# Fitting a nanobody to acylphosphatase

A histidine juts from a helix of *Synechococcus* sp. acylphosphatase, marking the site explored here. Beside it lie a methionine, a patch of alanines shared with a second helix, and a loop containing a proline.

Target sequence: MSDRVRVHVWIRGRVQGVGFRAHTEAMALHAGVQGWVRNLRDGRVEAVFEGSPAAVEAMLRWCQQGSPGSVVEAIEQRSEPPEGLPTFEIRPTV

Starting nanobody (VHH) sequence: DVQLQESGGGLVQAGGSLRLSCAASGSISSFLIVGWWRQAPGKEREFVARILAGEDTRLADSVKGRFTISIDSAENTLALQMNRLKPEDTAVYYCFAIDRPIYWGQGTQVTVSS

In silico complex, binder last:
């Protein structure tokens, strides 16, 4: 069957208040990726992407530039065992 | 600004075939994601198919085995081959392309009569 991967990311820059989470959700829908995205109170965006390797790679490539108002300065990534997430959602800020 | 132009829609009887094409003002293969959505009257838009980075494809379960998505590099178009069409495939079909924002075409009507 298809391979499934999970990547956890922390994104720094001007990434809050610029439509980043909404665009991330739209991208996940179009790529066929499950997971979630949220703002962190320290100013970062945190996300988890689960899906095929190609779909997750597309999400990661998109995150390098982000939404049309954003400035992405750095992305930290961590590969994790897939959790089997059923949907993609925007989660509350923490 | 990217412009997308769909063509190939029309009226077809159930069991028939249509081929939709989408031309882009830039190179179709340069987009991160290209694909098709559709919207039937009174319903929300529904995912149909997409290609990631010009090679990885995914189709909605409702169209697997009947529809094929491809890029025609020579014509610089995205194509959707639709076979064994059913009345429930009746919808406006929209091409989309993603670079940083999402670009949408104007839509092309597909009507499948029983």
């Amino acid at each position: 069957m298809s391979d499934r991967v999970r990547v956890h990311v922390w994104i720094r820059g001007r990434v809050q208040g610029v439509g980043f989470r909404a665009h991330t959700e739209a991208m996940a829908l179009h790529a066929g990726v499950q997971g979630w995205v949220r703002n962190l109170r320290d100013g970062r965006v945190e996300a988890v992407f689960e899906g095929s390797p190609a779909a997750v790679e597309a999400m990661l490539r998109w995150c390098q530039q982000g939404s049309p108002g954003s400035v992405v300065e750095a992305i930290e990534q961590r590969s994790e065992p897939p959790e089997g997430l059923p949907t993609f959602e925007i989660r509350p800020t923490v | 600004d990217v412009q997308l132009q769909e063509s190939g829609g029309g009226l077809v009887q159930a069991g028939g075939s249509l081929r939709l094409s989408c031309a882009a003002s830039g190179s179709i293969s340069s987009f991160l994601i290209v694909g098709w959505w559709r919207q039937a009257p009174g319903k929300e838009r529904e995912f149909v198919a997409r290609i990631l980075a010009g090679e990885d494809t995914r189709l909605a379960d409702s169209v697997k085995g009947r529809f094929t998505i491809s890029i025609d590099s020579a014509e610089n178009t995205l194509a959707l081959q639709m076979n064994r069409l059913k009345p429930e495939d009746t919808a406006v079909y929209y091409c989309f392309a993603i670079d940083r924002p999402i670009y949408w075409g104007q839509g092309t009507q597909v009507t499948v009569s029983s």

Every structure and outcome here is a computational prediction, not a measurement made at the bench. Residues are numbered sequentially along each chain, without an antibody numbering scheme.

At the start, that histidine, target His30, is surrounded by binder Ile33, Trp37, Arg50, Phe96 and Ile98. The binder's three recognition loops, CDR1, CDR2 and CDR3, all reach the target. Each design below is made from, and compared with, the best one so far, called the working design.

## 1. L32V

The CDR1 edit L32V is predicted to destabilize the complex. Binder Leu32 rests against Ala58, Arg61 and Trp62 on the target's second helix, whereas with valine the binder cannot be placed reliably. The shorter side chain probably falls short of this surface, and leucine stays.

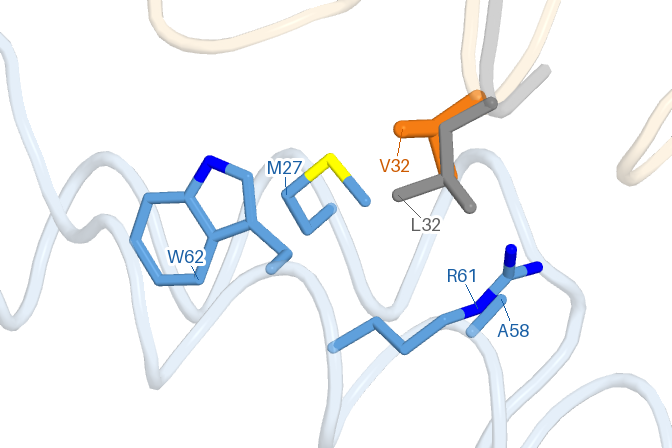
L32V is shown with the old side chain in gray, the new one in orange, and target Met27, Ala58, Arg61 and Trp62 in blue. Each close-up shows one of several predicted models, with close polar atoms joined by dashes; some don't hold up in repeat predictions, and the text doesn't count them.

## 2. R58Y and P101F

Together, R58Y in CDR2 and P101F in CDR3 lower the predicted stability of the complex. Binder Arg58 only grazes target Ala31 and Gly32, and binder Pro101 just reaches target Pro68. With both aromatic replacements, no dependable binding arrangement emerges, so the contacts cannot say which is responsible. Neither is kept.

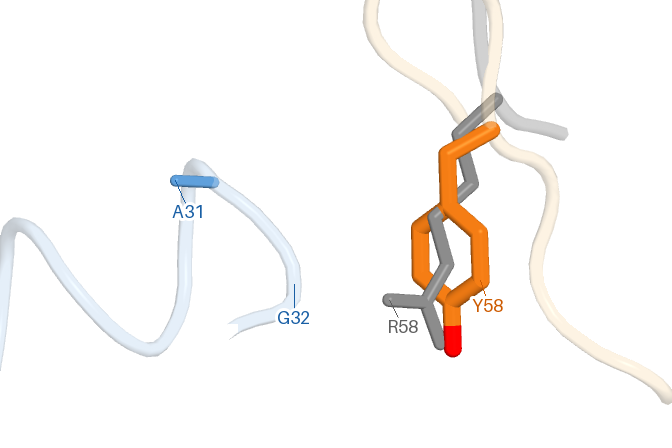
R58Y is shown beside target Ala31 and Gly32.

## 3. R100Y

A less stable complex is predicted for R100Y in CDR3. Binder Arg100 hydrogen-bonds through its backbone to target Trp62, and also bonds to the target backbone at Gln65, Gly66, Ser67 and Ser70. The tyrosine version has no clear placement. Arginine offers a fan of hydrogen-bond donors that a lone hydroxyl probably cannot replace, and the working design retains it.

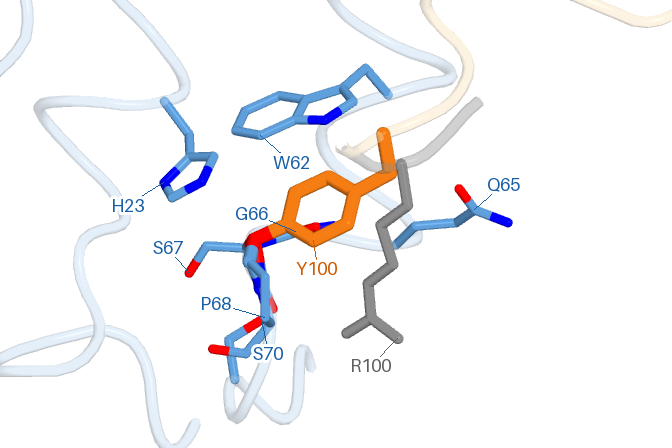
R100Y is shown with target His23, Trp62, Gln65, Gly66, Ser67, Pro68 and Ser70.

## 4. A53L

The CDR2 edit A53L is predicted to stabilize the complex. Binder Ala53 scarcely reaches target Arg61, but leucine lies against Glu57, Ala58 and Arg61. Binder Leu32 also gains contact with target Met27. Even charged residues have nonpolar stems, and leucine plausibly covers these along with the neighbouring alanine. Leu53 joins the working design.

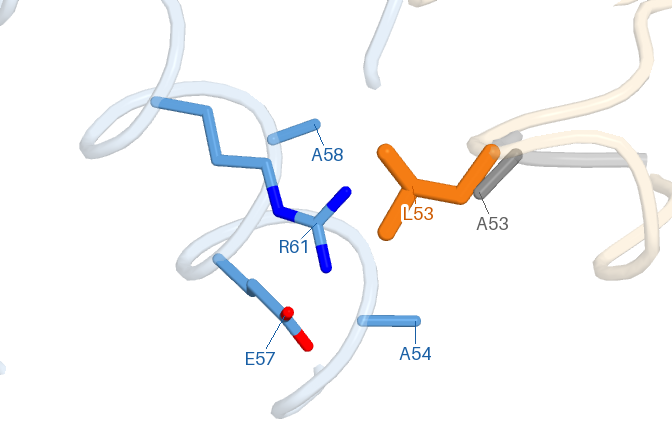
A53L is shown with target Ala54, Glu57, Ala58 and Arg61.

## 5. I98Q

With I98Q in CDR3, the complex is predicted to be greatly destabilized. Binder Ile98 nestles against target Met27 and His30, while glutamine leaves the binder's position uncertain. A likely reason is that burying an amide here costs its bonds to water without supplying new partners. Isoleucine remains.

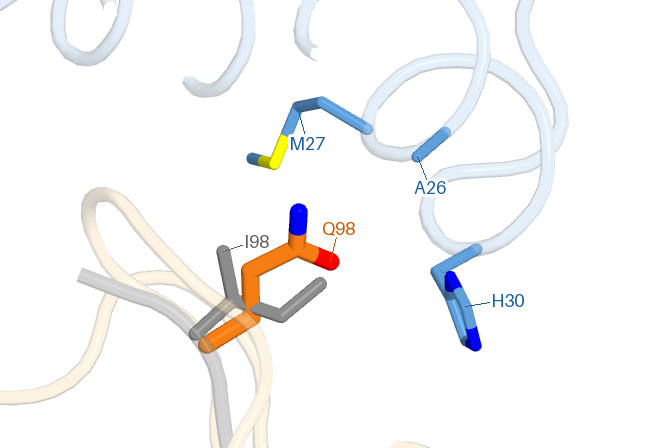
I98Q is shown near target Ala26, Met27 and His30.

## 6. L53N and R100Q

Combining L53N with R100Q sharply reduces predicted stability. The edits replace both the binder leucine lying along target Glu57, Ala58 and Arg61 and the arginine bonded to the target's loop, and no trustworthy model of the interface results. Either loss could matter, but their shares cannot be separated. Both edits are dropped.

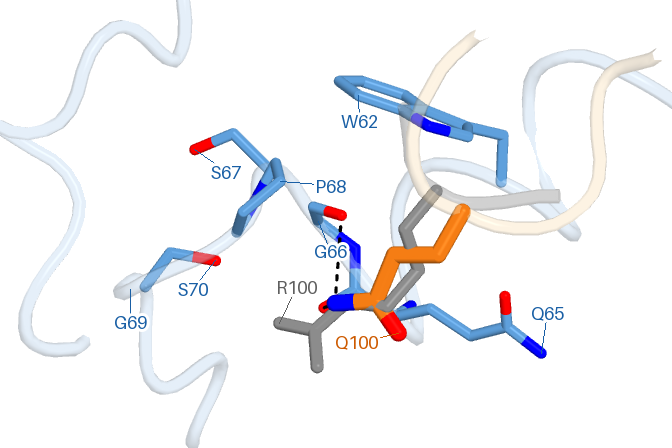
R100Q is shown with target Trp62 and the stretch from Gln65 to Ser70.

## 7. R58Q

A more stable complex is predicted for R58Q. Binder Arg58 only brushes target Gly32, whereas glutamine hydrogen-bonds to Ser52 in a target loop. The shorter, neutral side chain seems to fit this spot better.

Other contacts shift too, and may contribute. Binder Ile102 and Trp104 now meet target His30, which binder Ile33 leaves, and binder Arg50 trades its hydrogen bond to target Ala31 for packing. Gln58 is carried forward.

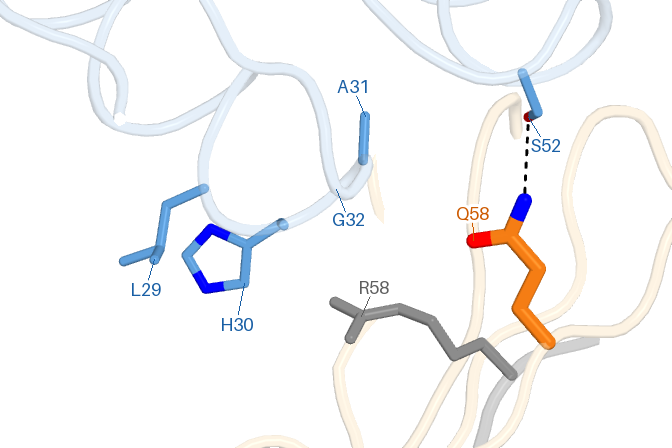
R58Q is shown with target Leu29, His30, Ala31, Gly32 and Ser52.

## 8. R50K

In CDR2, R50K is predicted to destabilize the complex. Binder Arg50 hydrogen-bonds to the backbone of target His30 and leans on Ala31. Lysine bonds to the backbone of both but loses the packing, while binder Arg100 gains contact with target Pro68. Arginine's broad, flat tip may suit this surface in a way that charge and hydrogen bonds alone do not capture. Arg50 stays.

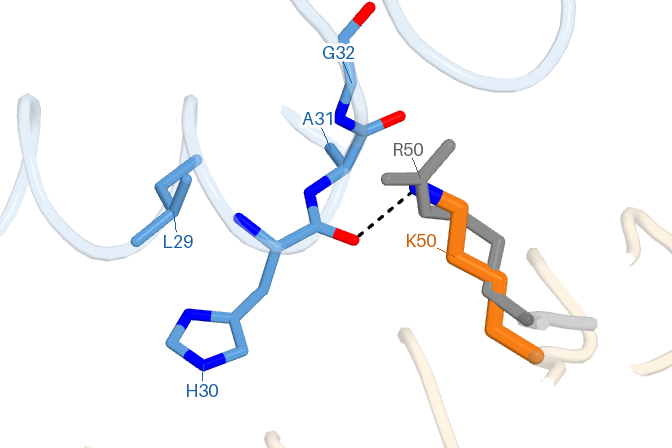
R50K is shown beside target Leu29, His30, Ala31 and Gly32.

## 9. F96D and P101Y

The CDR3 pair F96D and P101Y is predicted to stabilize the complex greatly. Binder Phe96 sits against target His30, and aspartate keeps that contact while adding a hydrogen bond. Binder Pro101 has no consistent partner by now, but tyrosine rests on target Pro68. Binder Ile102 also gains target Met27.

Carboxylates pair well with histidine, and aromatic rings with proline, so either edit could help and neither can take sole credit. Both enter the working design.

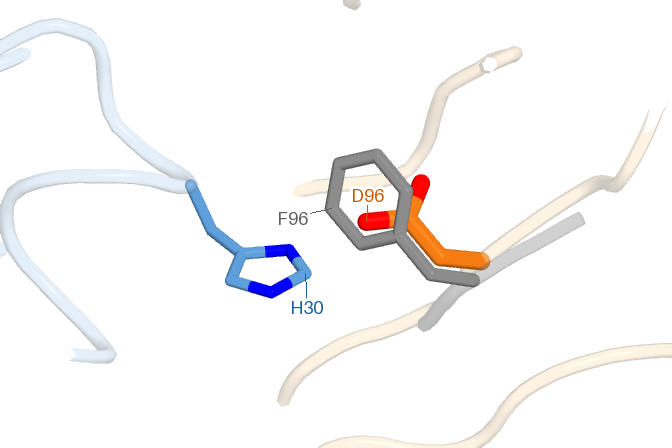
F96D is shown next to target His30.

## 10. R50H

Predicted stability falls with R50H. Like arginine, the binder's new histidine bonds to the backbone of target His30 and touches Ala31. However, binder Leu52 loses its packing with target Ala31, as does binder Asp96 with target His30. The shorter ring may keep its own contacts at its neighbours' expense, and the edit is discarded.

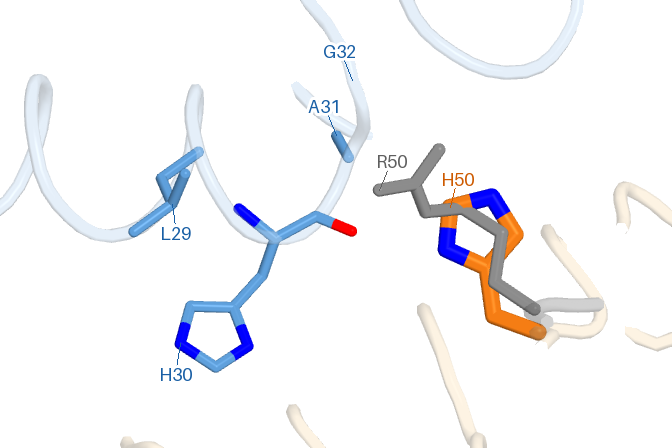
R50H is shown with target Leu29, His30, Ala31 and Gly32.

## 11. D96F and Y101W

Making D96F alongside Y101W is expected to destabilize the complex. The restored binder phenylalanine still touches target His30 but cannot hydrogen-bond to it, while tryptophan meets target Pro68 as tyrosine does. This is consistent with phenylalanine being a poorer fit at position 96, though the larger ring at 101 could also be responsible. Asp96 and Tyr101 remain.

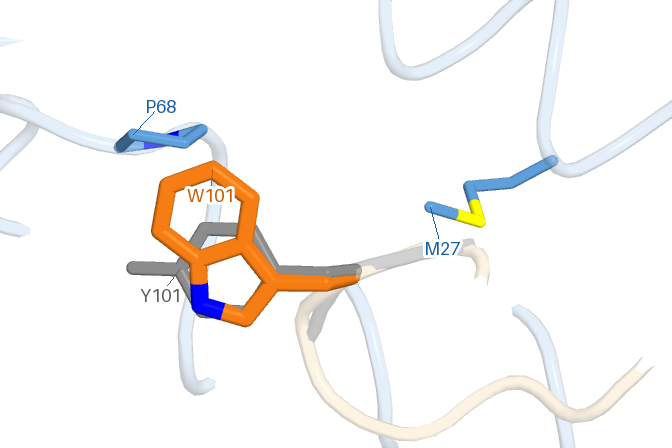
Y101W is shown near target Met27 and Pro68.

## 12. I33V

The CDR1 edit I33V leaves predicted stability essentially unchanged. Binder Ile33 spans target Ala31 and Ala58, while valine, one carbon smaller, reaches only Ala31. The contact with Ala58 appears dispensable, perhaps because binder Leu53 also covers that residue. The working design keeps isoleucine.

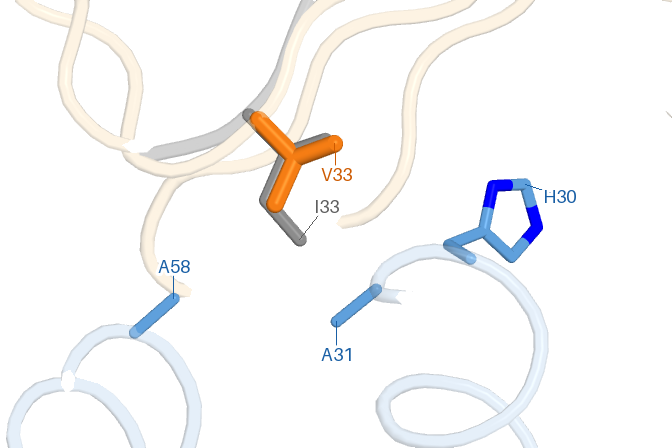
I33V is shown with target His30, Ala31 and Ala58.

## 13. L53F

A large destabilization of the complex is predicted for L53F. Phenylalanine meets the same target residues as binder Leu53, namely Ala54, Glu57, Ala58 and Arg61, but binder Leu52 loses target Ala31. The rigid ring may crowd the interface, although so small a change in contacts does not explain the size of the effect. Leucine is retained.

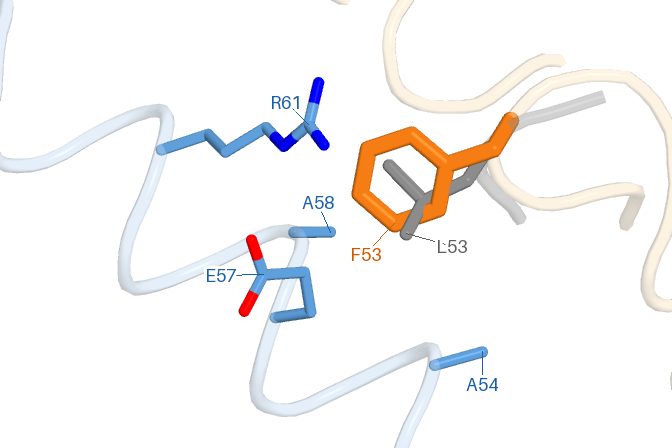
L53F is shown beside target Ala54, Glu57, Ala58 and Arg61.

## 14. D56L

With D56L in CDR2, the modelled complex becomes less stable. Both side chains touch target Ala54, so leucine finds no new partner, and binder Leu52 again loses target Ala31. This position may be exposed enough to water to prefer a polar group. Asp56 stays.

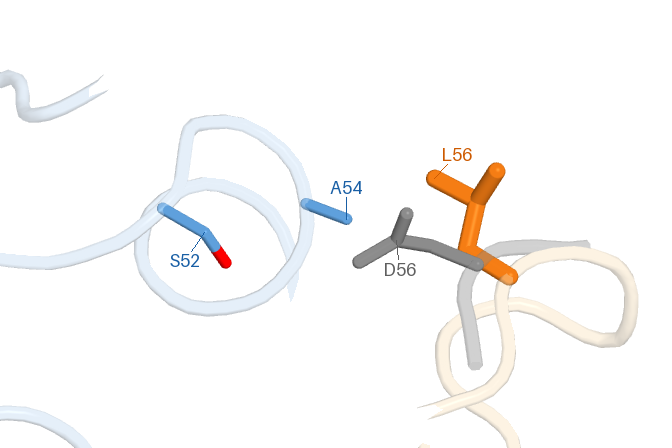
D56L is shown with target Ser52 and Ala54.

## 15. D96T

D96T is predicted neither to stabilize nor to destabilize the complex appreciably. Binder Asp96 hydrogen-bonds to target His30, whereas threonine only skims it. That bond therefore seems unnecessary, and the gain in design 9 may owe something to simply replacing phenylalanine with a small polar residue. Aspartate is kept.

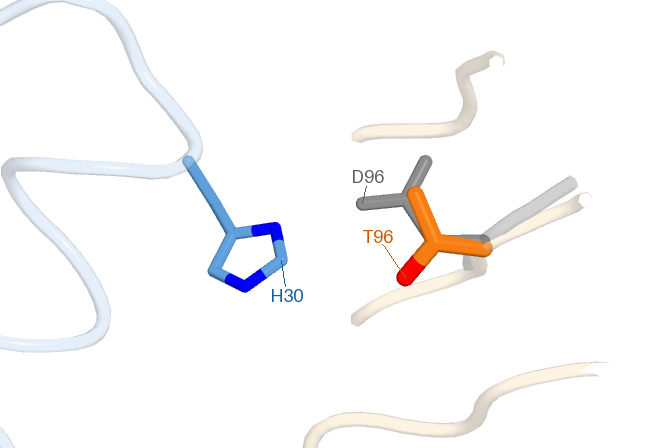
D96T is shown beside target His30.

## 16. Y101N

Predicted stability holds about level with Y101N. Binder Tyr101 lies against target Pro68, while asparagine makes only glancing contact with Met27 and Pro68. The ring thus appears dispensable too, at least with Asp96 present: a contact that arrives with an improvement need not be its cause. Tyrosine stays.

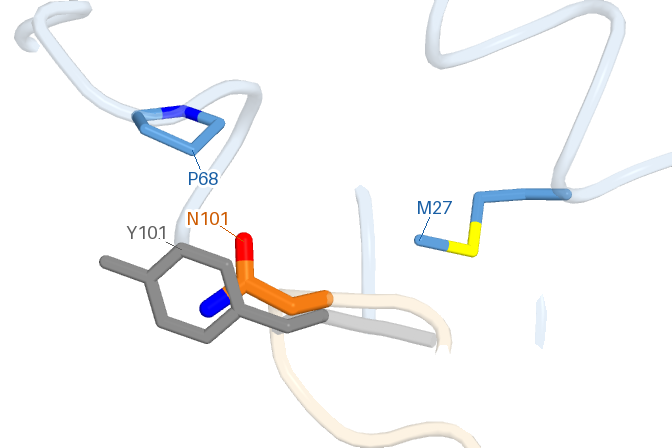
Y101N is shown with target Met27 and Pro68.

## The resulting nanobody

The best overall is design 9, which carries A53L, R58Q, F96D and P101Y. It is predicted to form a far more stable complex than the starting nanobody, and its interface is modelled with confidence.

Final sequence: DVQLQESGGGLVQAGGSLRLSCAASGSISSFLIVGWWRQAPGKEREFVARILLGEDTQLADSVKGRFTISIDSAENTLALQMNRLKPEDTAVYYCDAIDRYIYWGQGTQVTVSS

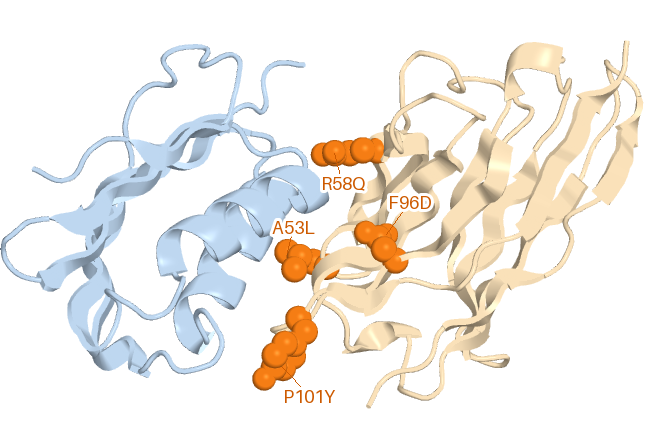
The whole final complex is shown with the target in pale blue, the binder in pale orange, and side chains that differ from the start as orange spheres.

## What this target wants from a binder

The predictions favor a binder that surrounds target His30, here with Trp37, Asp96, Ile98, Ile102 and Trp104. Binder position 98 does best with nonpolar isoleucine against target Met27 and His30, while position 96 accepts small polar residues, either aspartate or threonine. Arginine is preferred at binder position 50, where it bonds to the histidine's backbone.

Along the target's second helix, the predictions favor aliphatic side chains of well-matched size, particularly leucine at binder positions 32 and 53. Polar residues suit the flanks: binder Asp56 beside target Ala54, binder Gln58 bonded to target Ser52, and binder Arg100 holding the target backbone from Gln65 to Ser67. Binder positions 33 and 101 are more forgiving, tolerating valine and asparagine respectively.

The single edits most worth avoiding, by prediction, are glutamine at binder position 98 and phenylalanine at 53. Shortening Leu32 to valine, putting leucine at 56, exchanging Arg100 for tyrosine, and replacing Arg50 with histidine or even lysine are also expected to destabilize the complex.